# Nanobody design review: gas vesicle protein GvpG

Target, GvpG from unclassified Planctomycetota: MFLIDDILLAPLKGLAAVCRQVQDAARQELDGQHKAALAALAELHKELESGRIEEEEFDVQEARLLEQLESIERTLNPEG

Starting nanobody, numbered sequentially like the target: EVQLLESGGGLVQPGGSLRLSCAASGRTSSTYSIGWFRQAPGKGREFVATISPLGLLIYYGDSVKGRFTISRDNSKNTAYLQMNSLRAEDTAVYYCAATRISSSKAAREGYYDYWGQGTQVTVSS

Predicted structure:
């Protein structure tokens, strides 16, 4: 039994729906990572203010978080 | 790659107030600390204030503590310097600048990578 026109097109429609679900999940994960990075940065600032870390360690950790934020924001908004 | 433009300077009487704006443009400008420095004629640059990317760390120069307030709005990529109780000695060209440093080192002009062109503030009766 060979595929009829509707059977041939059904896999393409199903693939498009799966691709959309993957795109939505990826966007949601990136938004979550962005939110988590902002929260980690805020916590790092609180640690500095409370004296739990020294300025040299703060500068290193902040630079890592800021680079992460820049990378996430570039992916979400590739036009810059 | 960050470009900075100051605005809001002008002539104001002693005791008056003025708000400066520093509009930042370019990729990732929201991840920089924004600082204000000023330079009176014939003098070196003096640290005024700095604000971290999240606005949680703020430092003021001793001469402006209690009179000036720095803030930022990352949705507009703009930092503000509210200057109250102005005095004649506040007369200077005010520069905004950007750095990736948010610790107390951000009070030192040598850590700043990008600079604006400056805006004149004159306090005179």
């Amino acid at each position: 039994m060979f595929l009829i026109d509707d059977i041939l097109l059904a896999p393409l429609k199903g693939l498009a729906a799966v691709c959309r679900q993957v795109q939505d999940a990826a966007r949601q994960e990136l938004d979550g990572q962005h939110k988590a990075a902002l929260a980690a940065l805020a916590e790092l600032h609180k640690e500095l203010e409370s004296g739990r870390i020294e300025e040299e360690e703060f500068d290193v950790q902040e630079a890592r978080l800021l680079e992460q934020l820049e990378s996430i924001e570039r992916t979400l908004n590739p036009e810059g | 790659e960050v470009q900075l433009l100051e605005s809001g300077g002008g002539l104001v009487q002693p005791g008056g107030s003025l708000r400066l704006s520093c509009a930042a443009s370019g990729r990732t400008s929201s991840t920089y600390s924004i600082g204000w420095f000023r330079q009176a004629p014939g003098k070196g640059r003096e640290f005024v204030a700095t604000i971290s990317p999240l606005g949680l760390l703020i430092y003021y120069g001793d001469s402006v503590k209690g009179r000036f307030t720095i803030s930022r709005d990352n949705s507009k990529n703009t930092a503000y310097l509210q200057m109250n109780s102005l005095r004649a000695e506040d007369t200077a060209v005010y520069y905004c600048a950007a750095t990736r440093i948010s610790s107390s080192k951000a009070a030192r002009e040598g850590y700043y990578d990008y600079w604006g062109q400056g805006t004149q503030v004159t306090v005179s009766s």

Structures and binding outcomes here are computer predictions, reflecting a model's assessment of the interface rather than measurements.

## 1. Ile101→Met + Ser102→Ala

This CDR3 pair is predicted to bind worse than the starting design, which remains the current lead. Ile101 only grazes target Asp59, whereas Ser102 rests against target Phe58 and hydrogen-bonds to Glu62. Alanine lacks the hydroxyl for that bond, a plausible cost, but the variant cannot be placed reliably and methionine may also contribute.

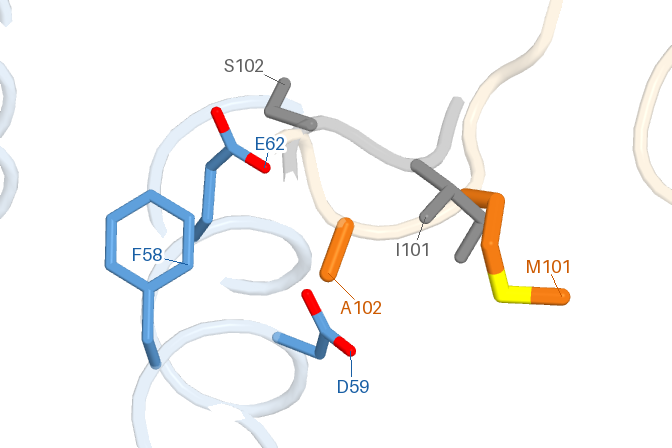
Ile101→Met + Ser102→Ala overlaid on the earlier pose near Phe58, Asp59 and Glu62, with old side chains gray, new ones orange and target residues blue. Throughout, dashed lines are the polar contacts of just the one model drawn; the description keeps to bonds found in a majority of the models.

## 2. Thr28→His + Ile58→Thr

These substitutions are expected to enhance affinity, and both enter the current lead. In CDR1, Thr28 touches only target Glu70; histidine also reaches Glu73 and hydrogen-bonds to it. Binder position 58 has no persistent contact either way, so histidine is the likelier contributor, though untested alone. Meanwhile, binder Arg100 gains a salt bridge to target Glu67, and binder Lys105 loses one to target Glu56.

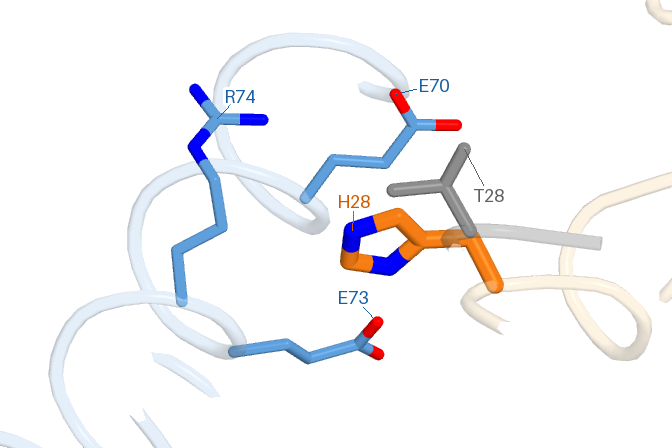
Thr28→His beside target Glu70, Glu73 and Arg74.

## 3. Arg100→Lys + Ser103→Asp

The pair is predicted to be strongly deleterious, leaving no dependable pose. In CDR3, Arg100 lies against target Leu66 and bridges Glu67 and Glu70, while Ser103 touches target Glu55 and Phe58 and hydrogen-bonds to Asp59. Lysine keeps the charge but lacks arginine's broad bonding group, and aspartate would face like charges. Either could be responsible.

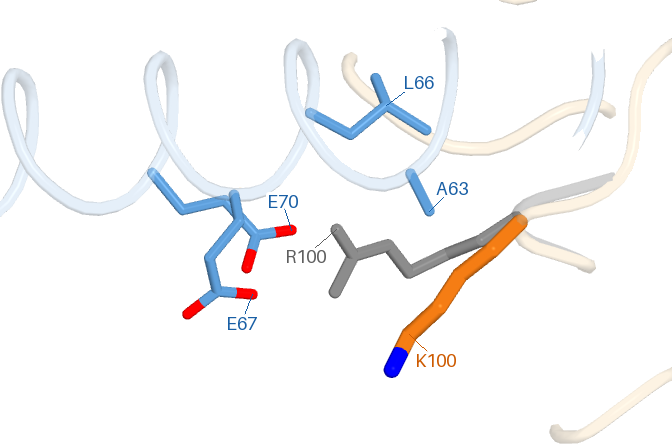
Arg100→Lys overlaid on the earlier pose near target Leu66, Glu67 and Glu70.

## 4. His28→Gln

Glutamine here is expected to reduce affinity, so histidine stays. The hydrogen bond to target Glu73 disappears, and the new side chain merely brushes Glu70 and Arg74. A flexible amide apparently covers this stretch of helix less well than a flat ring.

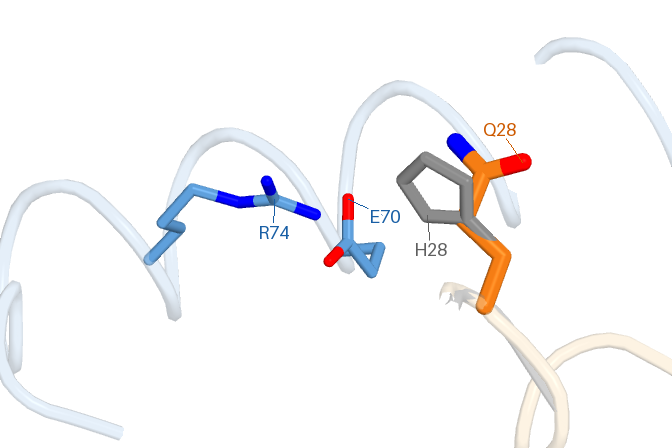
His28→Gln near target Glu70 and Arg74, with the old binder overlaid on the new pose.

## 5. Pro53→Val + Ser102→Asn

Predicted binding is much worse with this pair, and the binding mode becomes uncertain. Pro53 makes only glancing contact with target His45, but may hold CDR2 in shape. Ser102 bonds to target Glu62 through both backbone and side chain, an arrangement the larger asparagine might disturb.

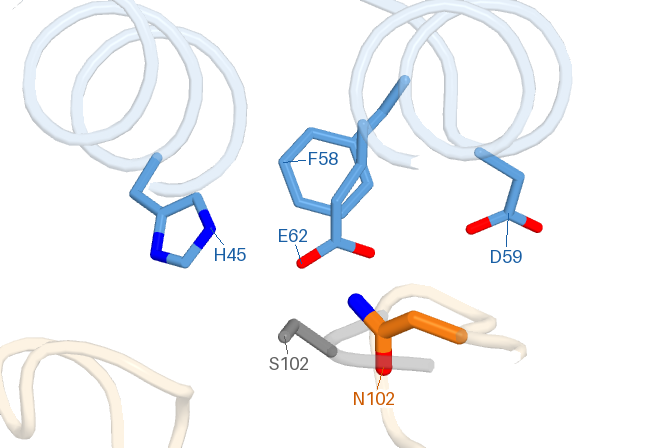
Ser102→Asn overlaid on the earlier pose near target Phe58, Asp59 and Glu62.

## 6. Arg100→Glu + Ser102→Asp

A large reduction in affinity is expected, and the model settles on no trustworthy complex. Glutamate replaces the binder's salt-bridge partner for target Glu67 and Glu70, and aspartate replaces its hydrogen-bond donor to Glu62. Repulsion from this acidic surface is the natural inference.

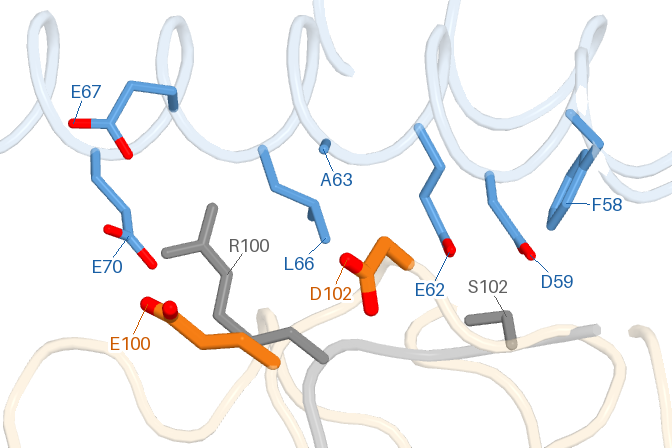
Arg100→Glu + Ser102→Asp overlaid on the earlier pose near target Glu62, Glu67 and Glu70.

## 7. Arg27→Leu + Leu54→Phe

This variant is predicted to bind worse than the current lead. In CDR1, Arg27 touches target Arg74 and Gly80 and hydrogen-bonds to the Asn77 backbone; leucine keeps none of this. In CDR2, Phe54 retains target Leu41 and trades Ala42 for Leu38, Leu69 and Glu73.

Binder Ser30 gains a hydrogen bond to target Glu73 and binder Leu56 meets target Leu41, but Arg100 loses its bridge to target Glu67. The added contacts seem not to offset the losses.

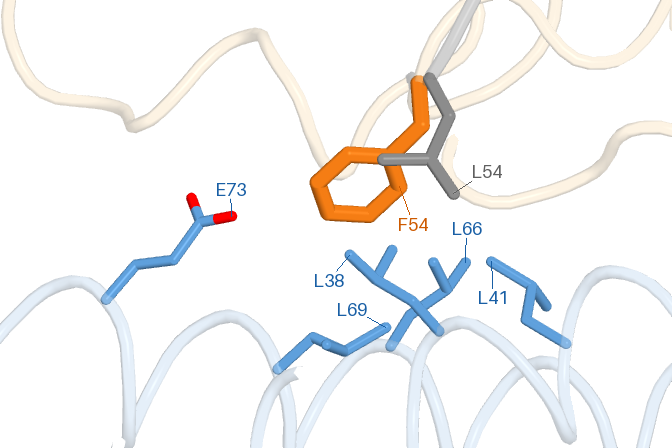
Leu54→Phe among target Leu38, Leu41, Leu69 and Glu73, with the old binder overlaid on the new pose.

## 8. Leu54→Val + Tyr59→Met

These CDR2 substitutions are predicted to be highly deleterious, with no reliable placement. Leu54 covers target Leu41 and Ala42, which the shorter valine may struggle to reach. Tyr59 only skims target Leu48, though it could support the nanobody's own structure.

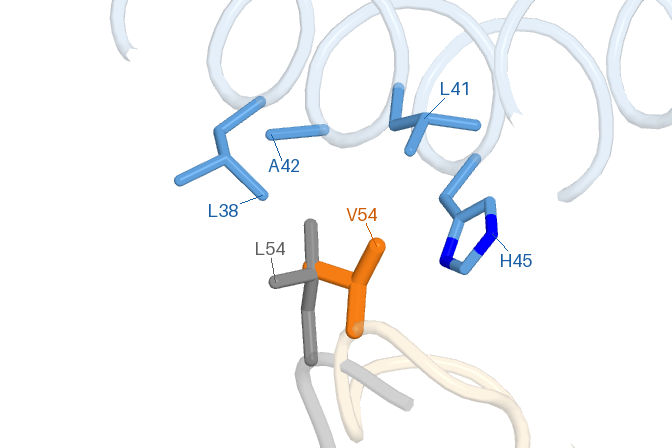
Leu54→Val near target Leu38, Leu41, Ala42 and His45.

## 9. Arg27→Phe + Lys105→Ile

Expected affinity falls sharply, and the pose is left unresolved. Phenylalanine cannot reproduce Arg27's hydrogen bond to the target's Asn77 backbone, nor can isoleucine form the salt bridge from CDR3 Lys105 to target Asp59. These polar sites probably offer little compensation to hydrophobic side chains.

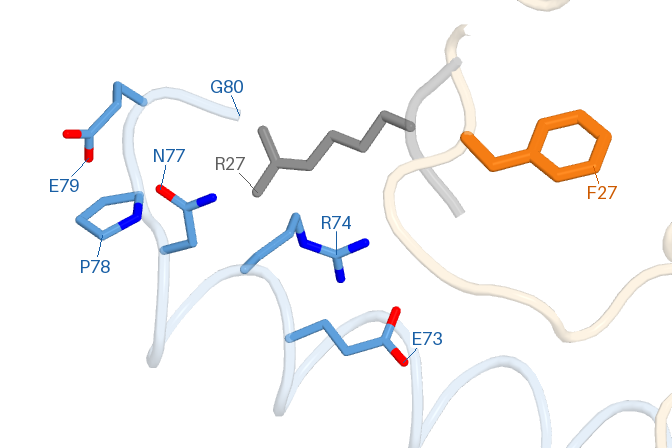
Arg27→Phe overlaid on the earlier pose near target Arg74, Asn77 and Gly80.

## 10. Leu57→Lys + Lys105→Tyr

The variant is predicted to bind far worse and cannot be positioned with confidence. CDR2 Leu57 nestles against target His45, Glu49 and Phe58. Lysine could in principle pair with Glu49, but may fit the neighboring rings poorly. Tyrosine also removes the binder's charge opposite target Asp59.

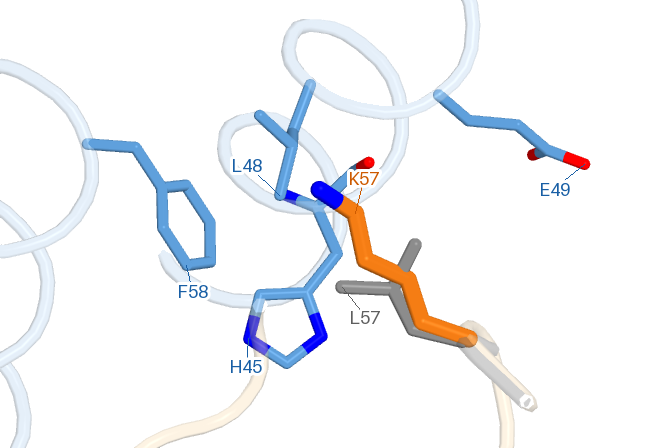
Leu57→Lys overlaid on the earlier pose near target His45, Glu49 and Phe58.

## 11. Leu56→Trp + Leu57→Tyr

This pair is expected to reduce affinity. Trp56 keeps leucine's contacts with target Ala42 and His45 and adds Leu41, which binder Leu54 loses. Tyr57 retains target His45 and hydrogen-bonds to Glu49 but leaves Phe58. Although binder His28 gains a hydrogen bond to target Glu70, the larger rings appear to displace useful hydrophobic contacts.

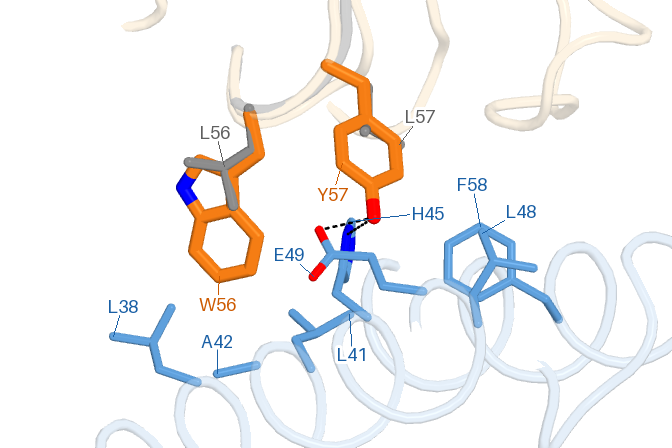
Leu56→Trp + Leu57→Tyr near target Leu41, His45, Glu49 and Phe58, with the old binder overlaid on the new pose.

## 12. Arg100→Ile + Ser104→Arg

The predicted effect is strongly deleterious, and no credible pose emerges. Isoleucine cannot form Arg100's salt bridges to target Glu67 and Glu70. CDR3 Ser104 holds target Glu55 through backbone and side-chain hydrogen bonds; arginine has a suitable charge but may be too long for that geometry.

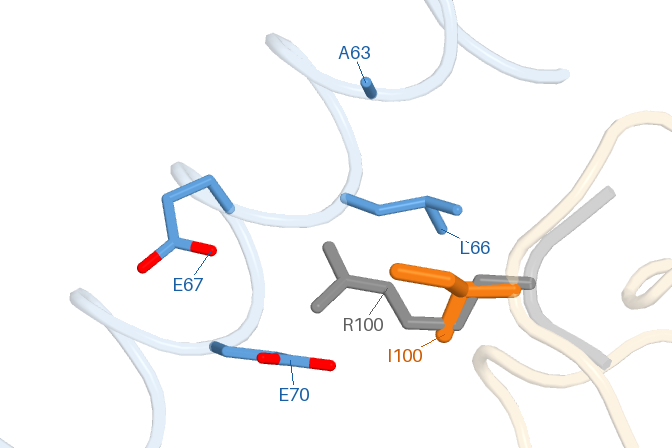
Arg100→Ile overlaid on the earlier pose near target Leu66, Glu67 and Glu70.

## 13. Leu56→Met + Leu57→Phe

These substitutions are expected to reduce affinity greatly, leaving the complex poorly defined. The two leucines cover target Ala42, His45, Glu49 and Phe58. Both replacements remain hydrophobic, so shape may matter, but the contacts do not explain so large a loss.

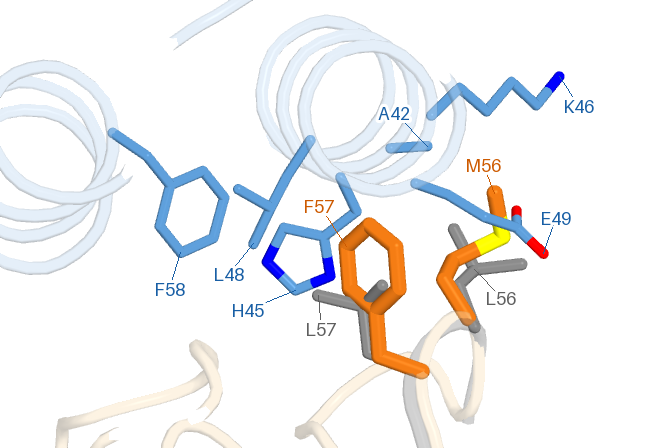
Leu56→Met + Leu57→Phe overlaid on the earlier pose near target Ala42, His45, Glu49 and Phe58.

## 14. Thr31→Val

Valine at this CDR1 position is predicted to be deleterious, and the current lead is unchanged. Threonine hydrogen-bonds to target Glu70, whereas the similarly sized valine simply rests against Leu66 and Glu70. It seems to surrender a polar bond without adding enough hydrophobic reach.

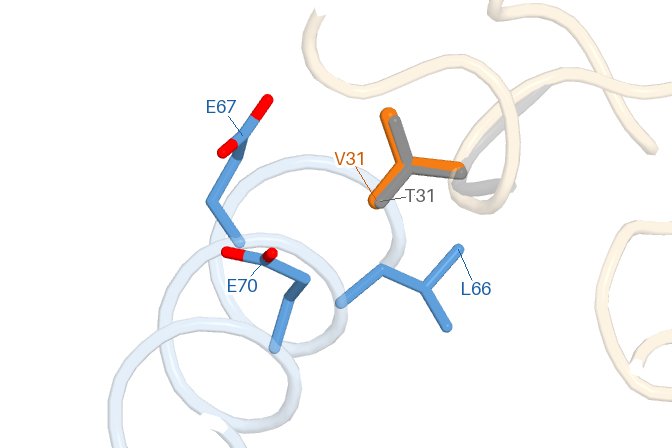
Thr31→Val near target Leu66 and Glu70, with the old binder overlaid on the new pose.

## 15. His28→Phe + Ala107→Leu

The pair is predicted to be beneficial, and both join the current lead. Phe28 gives up the hydrogen bond to target Glu73 but spans Glu70, Glu73 and Arg74, plausibly lying along their aliphatic stems. CDR3 position 107 makes no lasting target contact before or after, though an indirect contribution cannot be excluded.

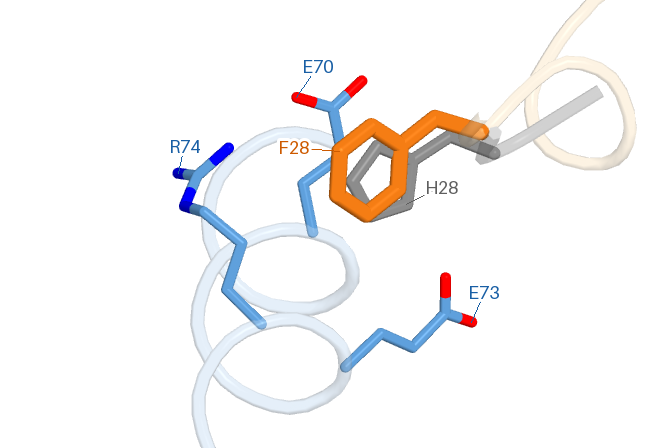
His28→Phe beside target Glu70, Glu73 and Arg74.

## 16. Thr31→Leu

Leucine is expected to enhance affinity greatly and is carried forward. In the current lead, Thr31 now only grazes target Leu66 and Glu70. Leu31 engages both and extends to Leu69, which valine did not reach in the earlier background. That extra hydrophobic coverage probably explains the gain, which comes even as binder Arg27 sits close to the like charge of target Arg74.

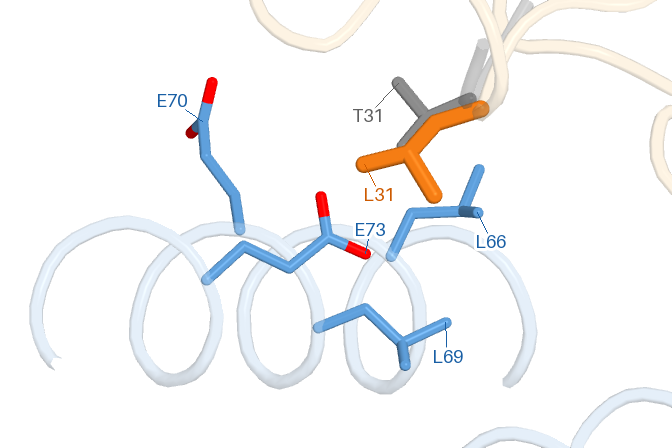
Thr31→Leu among target Leu66, Leu69, Glu70 and Glu73.

## The final design and the target's preferences

The best design overall comes from step 16. It carries Thr28→Phe + Thr31→Leu + Ile58→Thr + Ala107→Leu and is predicted to bind far better than the start, with a confidently modelled interface.

Final nanobody: EVQLLESGGGLVQPGGSLRLSCAASGRFSSLYSIGWFRQAPGKGREFVATISPLGLLTYYGDSVKGRFTISRDNSKNTAYLQMNSLRAEDTAVYYCAATRISSSKALREGYYDYWGQGTQVTVSS

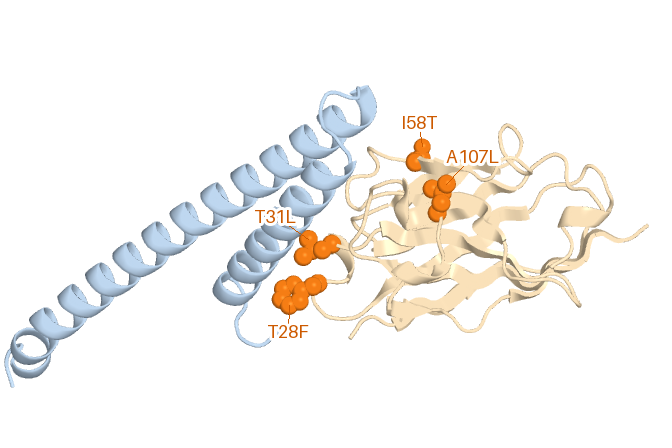
The final complex, with the target pale blue, the binder pale orange and side chains that differ from the start shown as orange spheres.

In CDR1, the predictions favor leucine at 31, long enough to cover target Leu66 and Leu69, and a ring at 28 across target Glu70, Glu73 and Arg74. Valine at 31 and glutamine at 28 are disfavored. Arg27 appears worth keeping for its bond to the target's Asn77 backbone.

In CDR2, they favor leucines at 54, 56 and 57, covering target Leu41, Ala42, His45, Leu48 and Phe58. In CDR3, they favor Arg100 opposite target Glu70, Lys105 opposite target Asp59, and small hydrogen-bonding serines at 102, 103 and 104 facing target Glu62, Asp59 and Glu55.

The predictions argue against adding acids to CDR3, removing its positive charges, or swapping the CDR2 leucines for aromatics. These cautions all rest on paired substitutions, so each position's individual importance remains an inference.